Designing a Minibinder Against a DUF302 Domain Protein

The target is a DUF302 domain-containing protein from Hyphomicrobiales; the sequence used here may be only one domain of it. DUF stands for "domain of unknown function".

Target sequence: MRKVFAILAAVFALTFAAGNDAAKARDGVYRAVAVDTSRIAVRGHRHLAHALKPMLAAELSKALGARLGGRGGMLTVRITKIDLGTYGGQDEWSGQINDEIQGVVVVPGRGTIPIRVVLSPNGAGAWYAENVDERRVYRLIEAFAQWAAREV

The binder is a minibinder of 82 residues, and every variant below descends from this starting design.

Starting binder sequence: SVKEDIAALEAIAKAYAEKNGLSFEPLPSDDPNVIVSKVAPEKDPERPVFVIMPYDPGDPKAFEKVAANLFYVIDKIAREAQ

Co-folded model of the target and the binder:
């Protein structure tokens, strides 16, 4: 429907890109987000591997909001590493467990932005609770999406 | 107070990170009980790590636990940067 595009184009005030009006000027700046999780192995979480891509896409869509759905280029987000801390290594001796996610965001016209997040799993519940690993992965995906959105 | 404890944790973590060749920049958090920081090697500031560390105000050992975890994470990042 061309009427919607006419309104968006009229509000497309990137030329003055200042203050609060810069937020409206970023409406629709990206067409969509494409998520690539093909290069990672999720240790001990094979049942979650198939859900990882849609979870990240959903969290990115939520974090990017109105910036998606326009006529701009595609954001590509590639996850390169997910590592959940275990009690079997140095974490066992220190009592410290930290989860990590790494990836990149390929931004049209700007290049590639690396994103690395280290997260304490304390907010995911007790380490012995049922489904704690799924919650840990979700929290990593949520944090990654939020920080990726702030960088683009 | 929790606010004072978090400020102290940020200060000691910053000093420890700098001793180990890292910058430590506290970042705003929507949750006042969560420490968010940007940690990067001073020699490679384009490779930051976003460190997210909840502080449980109901845990009497929260300060000690968060301090230990911050030091552990900073040590890991510093070793990787060598």

All the structures here, and all the verdicts on binding, are computed; nobody has measured them.

The site on the target has three parts. The first is an exposed strand, Arg116 to Leu119, that offers its backbone for pairing. The second is a greasy patch around Trp147. The third is a polar loop, Gln96 to Asn98, with charged Glu100 and Arg116 nearby. The starting binder lays its third strand along the target strand: binder Phe50 and Ile52 form backbone hydrogen bonds there, and Val49 packs beside them. Binder Leu27, Val36 and Phe50 cover target Trp147. The binder's second helix brings Asn69 and Tyr72 to the loop, while Lys76 and Glu80 form salt bridges with target Glu100 and Arg116. Each variant is built on the best design so far and compared with it.

The first variant carries V49L. Val49 sits on the binder's third strand and packs on target Arg116 and Val118. As for V49L, the binder ends up binding far worse, according to the prediction. The starting design stays the best so far. Leu49 still packs on both residues and adds target Val117, so the contacts do not explain the loss. The larger side chain may simply fit poorly.

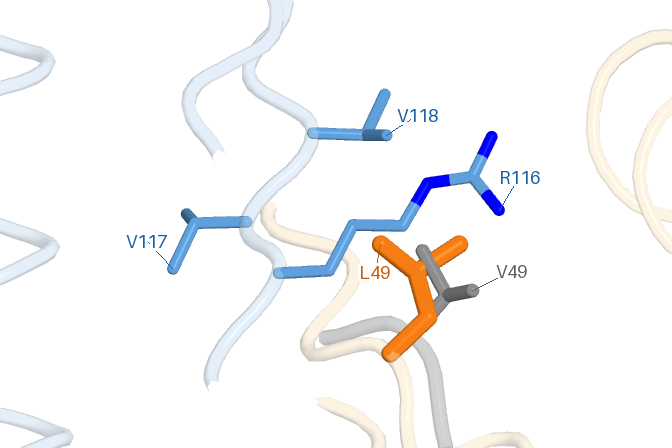
Close-up of V49L, with the old side chain in gray, the new one in orange and target residues Arg116, Val117 and Val118 in blue. Here and below, any dashes link polar atoms that lie close in one sampled model; the discussion ignores those that don't recur across predictions.

The next variant combines V49M with N69Y. Val49 packs as before, while Asn69, on the second helix, packs on target Gln96 and hydrogen-bonds to Gln96 and Asn98. By the model's reckoning, this variant is a far weaker binder than the best design so far, which is kept. The model finds no placement it trusts, so there are no new contacts to read. Both mutations bring in a bulkier side chain, which may be part of the trouble, but the pair cannot be split.

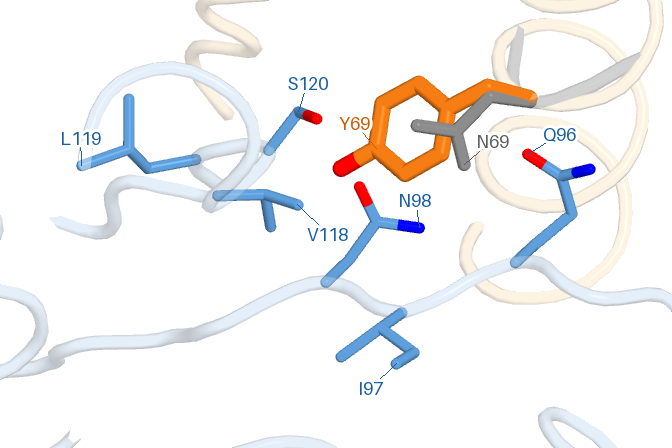
Close-up of N69Y, with the variant laid onto the earlier design's pose, near target residues Gln96, Ile97, Asn98, Val118, Leu119 and Ser120.

The next mutation is A68D. Ala68 is on the second helix and only grazes target Gln96. If the binder is given A68D, it will likely bind the target far worse, so the best design so far is unchanged. Again no reliable placement emerges. Aspartate is larger than alanine and charged, and either property may be unwelcome at this spot.

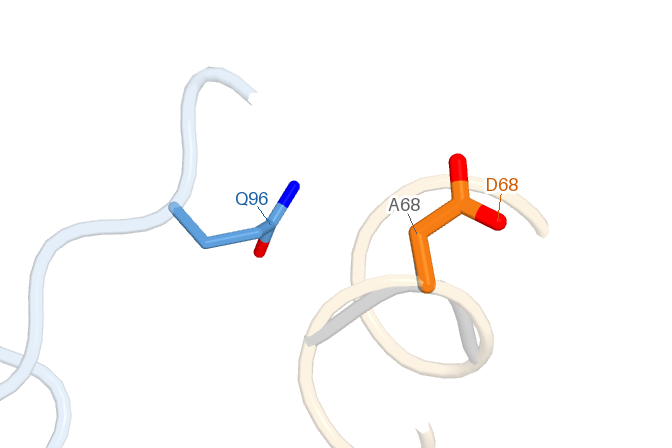
Close-up of A68D, with the variant laid onto the earlier design's pose, near target residue Gln96.

The next variant returns to the third strand with V49D. Val49 still packs on target Arg116 and Val118. As for V49D, the binder ends up binding far worse in the prediction, and the mutation is dropped. The model cannot place this variant with confidence either. An aspartate might be expected to like Arg116, but it gives up the greasy surface that valine offers Val118, and that may cost more.

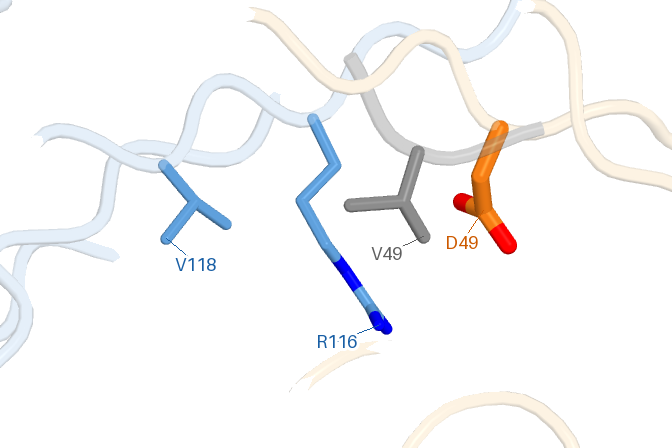
Close-up of V49D, near target residues Arg116 and Val118.

The next variant pairs P54H with Y72K. Pro54, on the third strand, lies at the edge of contact with target Ser120, Gly123 and Arg139. Tyr72, on the second helix, packs on target Gln96. By the model's reckoning, the P54H, Y72K variant is a stronger binder than the best design so far, and it takes that place. His54 now makes backbone hydrogen bonds to target Ser120 and Asn122 and packs on Asn122 and Gly123. The Lys72 side chain hydrogen-bonds to the backbone of Gln96. The whole pose shifts, and Val36 loses its packing on Trp147. Proline lacks a backbone N-H, so replacing it may help the strand pair, though this variant alone cannot divide the credit.

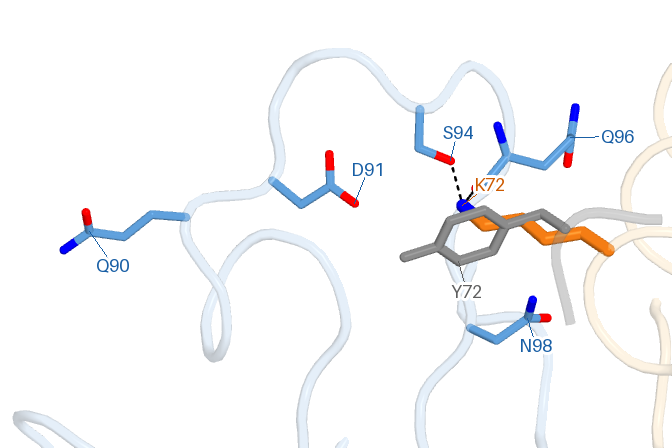
Close-up of Y72K, near target residues Gln90, Asp91, Ser94, Gln96 and Asn98.

The next mutation, V51S, is made on that new design. Val51 is on the third strand and hardly meets the target, with only a light touch on Val118. If the binder is given V51S, it will likely bind the target better, and the mutation is carried forward. Ser51 itself touches Val118 as lightly as before. Elsewhere, binder Val36 packs on Trp147 again, Met53 packs on Asn98, and Asn69 trades its side-chain hydrogen bond to Asn98 for a backbone one. A small polar residue may suit a position that buries so little against the target.

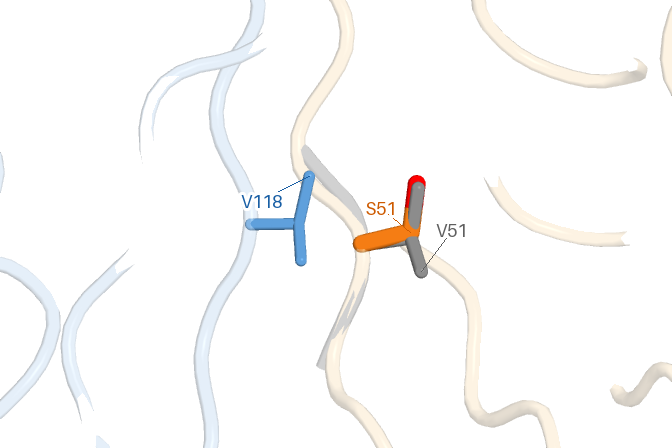
Close-up of V51S, near target residue Val118.

The next variant joins P48N and N69I. Pro48, in a loop, sits at the margin of target Arg116. Asn69 packs on target Gln96 and Asn98 and makes a backbone hydrogen bond to Asn98. As for P48N with N69I, the binder ends up binding far worse, by prediction, and neither mutation is kept. Ile69 has only faint contact with target Ile97 and Asn98, and the hydrogen bond is gone. Met53 loses Asn98 and Lys72 loses its bond to Gln96. A greasy side chain may be a poor match for this polar loop, although P48N could contribute.

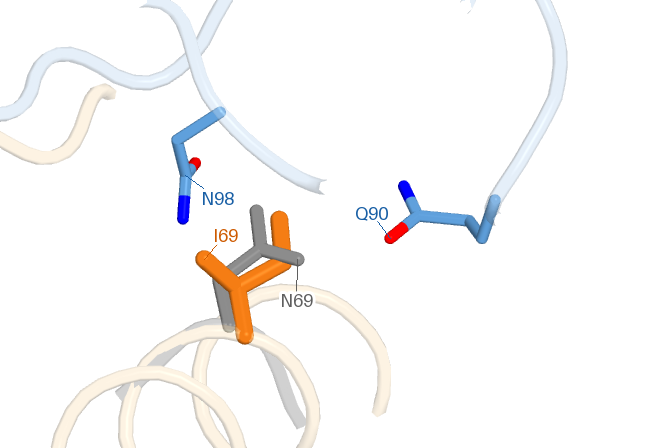
Close-up of N69I, with the old binder laid onto the new pose, near target residues Gln90 and Asn98.

The next variant puts leucine at two positions, S51L and K72L. Ser51 lightly touches target Val118, and the Lys72 side chain hydrogen-bonds to the backbone of Gln96. By the model's reckoning, the S51L, K72L variant is a weaker binder than the best design so far, which remains in place. Leu51 now packs on Val118, but Leu72 holds no lasting contact with the target, and Met53 no longer packs on Asn98. Leucine cannot replace lysine's hydrogen bond, which may matter, but the two mutations are not separated.

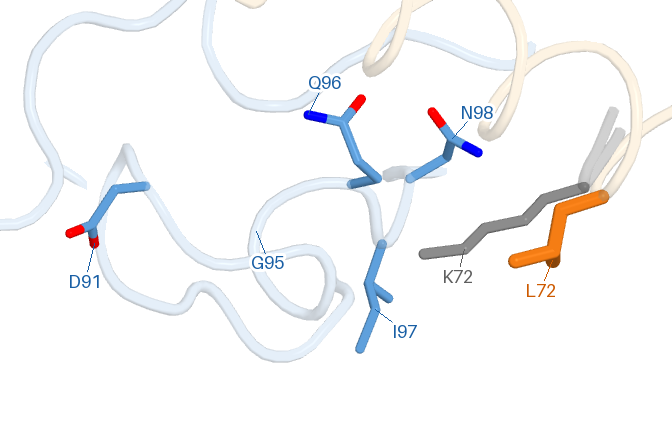
Close-up of K72L, near target residues Asp91, Gly95, Gln96, Ile97 and Asn98.

The next mutation is L27V. Leu27, in a binder loop, packs on target Trp147. If the binder is given L27V, it will likely bind the target no differently, and the best design so far stands. Val27 still packs on Trp147, and Phe50 adds contacts with target Val117 and Glu151. Both side chains are greasy, so either probably serves against the tryptophan.

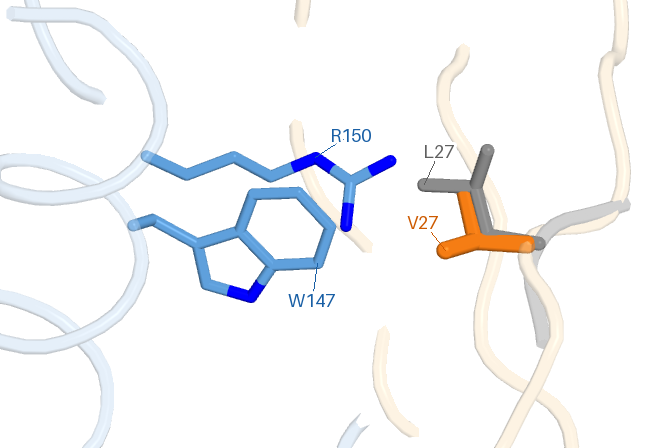
Close-up of L27V, with the old binder laid onto the new pose, near target residues Trp147 and Arg150.

The next mutation is F50W. Phe50 pairs its backbone with target Arg116 and Val118 and packs its ring on Trp147. As for F50W, the binder ends up binding about as well as before in the model's view, so Phe50 stays. Trp50 keeps the backbone pairing and the packing on Trp147, and also reaches Val117 and Glu151. One aromatic ring seems to do the work of the other, and the added contacts bring no predicted gain.

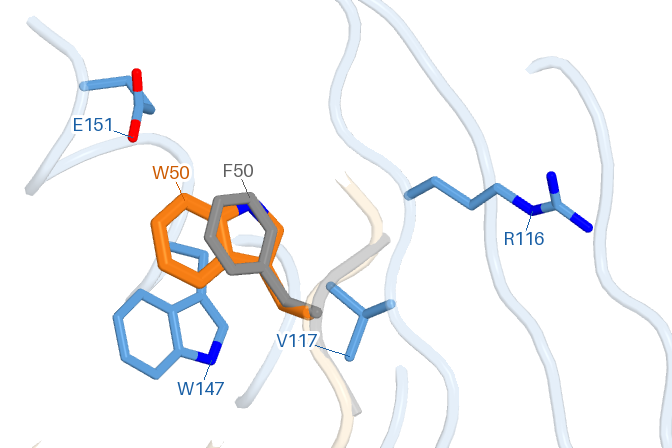
Close-up of F50W, near target residues Arg116, Val117, Trp147 and Glu151.

The next variant combines E46D with E80V. Glu46, in a loop, just brushes target Pro114. Glu80, on the second helix, forms a salt bridge with target Arg116. By the model's reckoning, the E46D, E80V variant is a far weaker binder than the best design so far, which is retained. Asp46 touches Pro114 as slightly as before, but Val80 has no stable target contact. An uncharged valine cannot form the salt bridge with Arg116, and that is the likelier cause.

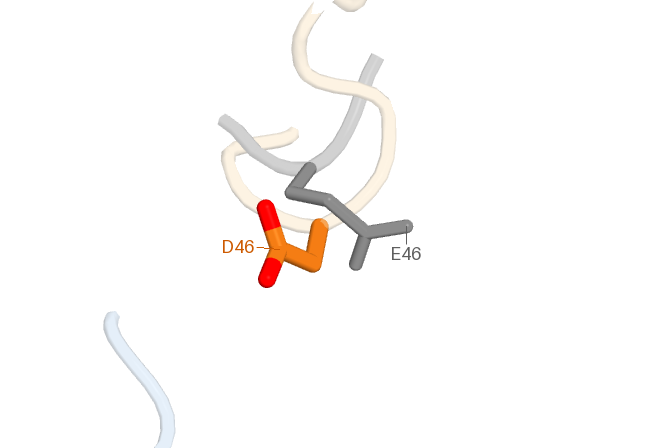
Close-up of E46D, with no target residue close enough to be drawn.

The next variant uses E46D again, this time with F71A. Glu46 grazes target Pro114, and Phe71, on the second helix, has no lasting target contact. If the binder is given E46D and F71A, it will likely bind the target no differently, and neither is carried forward. Asp46 behaves like Glu46, and Ala71 also stays clear of the target. Lys72 now packs on Gln96, while Met53 loses Asn98. Keeping the acid at 46 probably changes little, which strengthens the suspicion that E80V did the damage in the previous variant.

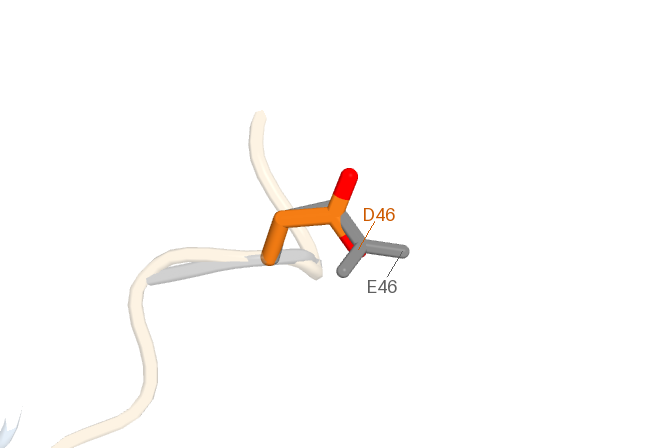
Close-up of E46D, with the old binder laid onto the new pose and no target residue close enough to be drawn.

The next variant carries F50P and H54F. Phe50 has its backbone pairing and its packing on Trp147; His54 has its backbone hydrogen bonds to target Ser120 and Asn122 and packs on Asn122 and Gly123. As for F50P with H54F, the binder ends up binding far worse, the model predicts, and both are dropped. Phe54 keeps every contact of His54. Pro50 keeps its backbone bond with Val118 but loses the one with Arg116, and Val49 no longer packs on Val118. Proline's missing N-H probably weakens the strand pairing, so F50P is the main suspect, though not an isolated one.

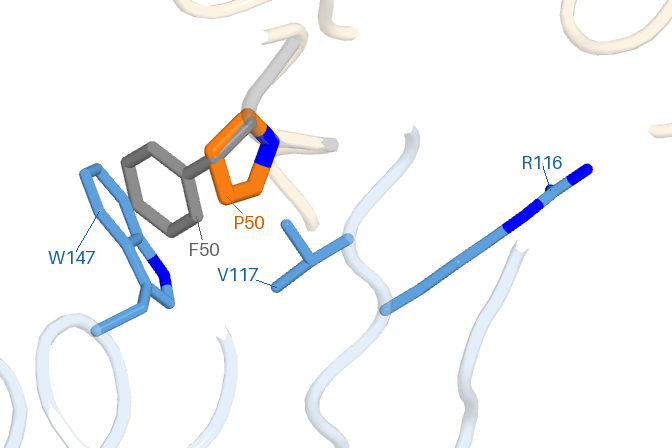
Close-up of F50P, with the old binder laid onto the new pose, near target residues Arg116, Val117 and Trp147.

The next variant combines M53L with E64Y. Met53, on the third strand, packs on target Asn98 and Ser120; Glu64, on the second helix, has no steady contact. By the model's reckoning, the M53L, E64Y variant is a far weaker binder than the best design so far, which holds. Leu53 keeps Ser120 but loses Asn98, and Tyr64 gains nothing on the target. The lost packing may contribute, but it looks small beside so large a drop, and the contacts do not say which mutation is responsible.

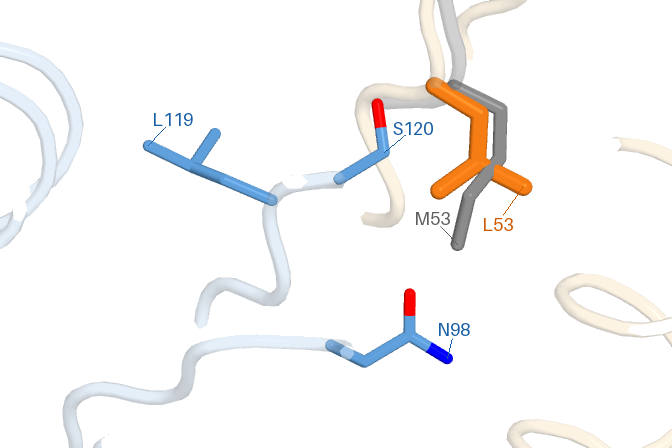
Close-up of M53L, with the old binder laid onto the new pose, near target residues Asn98, Leu119 and Ser120.

The next mutation, K72Y, puts back the tyrosine of the starting design. The Lys72 side chain hydrogen-bonds to the backbone of target Gln96. If the binder is given K72Y, it will likely bind the target no differently, so Lys72 is kept. Tyr72 packs on Gln96 instead. Packing and hydrogen bonding seem to be interchangeable here, which hints that P54H mattered more than Y72K when the two arrived together.

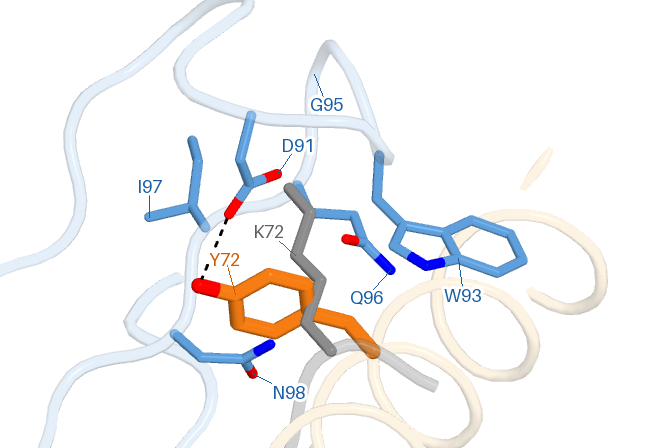
Close-up of K72Y, near target residues Asp91, Trp93, Gly95, Gln96, Ile97 and Asn98.

The next mutation is I52E. Ile52, on the third strand, pairs its backbone with target Val118 and Ser120 and packs on Val117 and Leu119. As for I52E, the binder ends up binding better, by prediction, and it becomes the best design so far. Glu52 keeps the backbone pairing and the packing on Leu119, gives up Val117, and gains a hydrogen bond to Trp147. Phe50 also packs on Glu151, and Lys72 exchanges its hydrogen bond for packing on Gly95. The new polar contact with Trp147 may repay the lost greasy one.

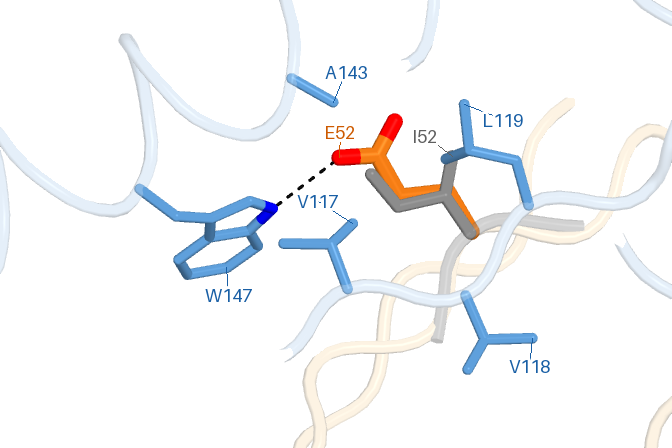
Close-up of I52E, near target residues Val117, Val118, Leu119, Ala143 and Trp147.

That variant is the overall best. It carries P54H, Y72K, V51S and I52E, and is predicted to bind far better than the starting design.

Final binder sequence: SVKEDIAALEAIAKAYAEKNGLSFEPLPSDDPNVIVSKVAPEKDPERPVFSEMHYDPGDPKAFEKVAANLFKVIDKIAREAQ

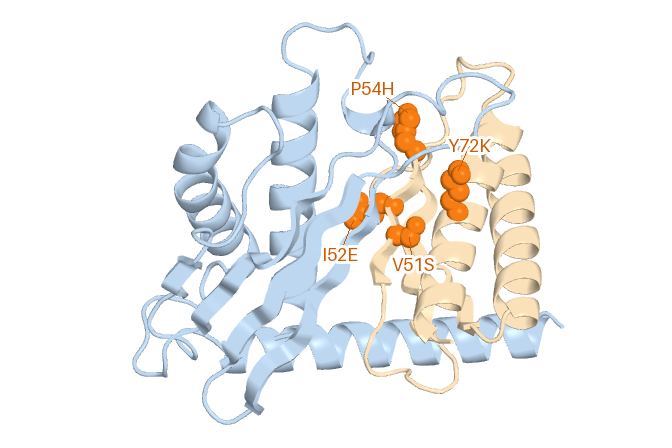
The whole final complex, with the target in pale blue, the binder in pale orange and the side chains that differ from the start as orange spheres.

What does this target want from a binder? The predictions favor a strand that pairs with target Arg116 to Ser120 and a helix that answers the polar loop and the nearby charges. On the strand, keep valine at 49: leucine and aspartate each fail there alone, and methionine fails in company. Position 50 needs an aromatic ring over Trp147, phenylalanine or tryptophan, and proline is best avoided. Serine suits 51, and glutamate suits 52, where it can reach Trp147. Methionine at 53 is the safer choice, though its replacement was tested only alongside another mutation. At 54, histidine looks better than proline, with the same kind of doubt.

On the helix, keep alanine at 68 rather than aspartate, and asparagine at 69 rather than a bulky or greasy residue, although both of its replacements came with partners. Position 72 accepts lysine or tyrosine; leucine is doubtful. Glutamate at 80 answers Arg116, and losing that charge is probably costly. Lys76 bridges to Glu100 and was never varied, so keeping it is simply prudent. In the loop, leucine or valine at 27 covers Trp147 about equally well. The broader lesson is that extra contacts alone do not guarantee a better prediction: V49L and F50W both gain some, and neither improves the binder.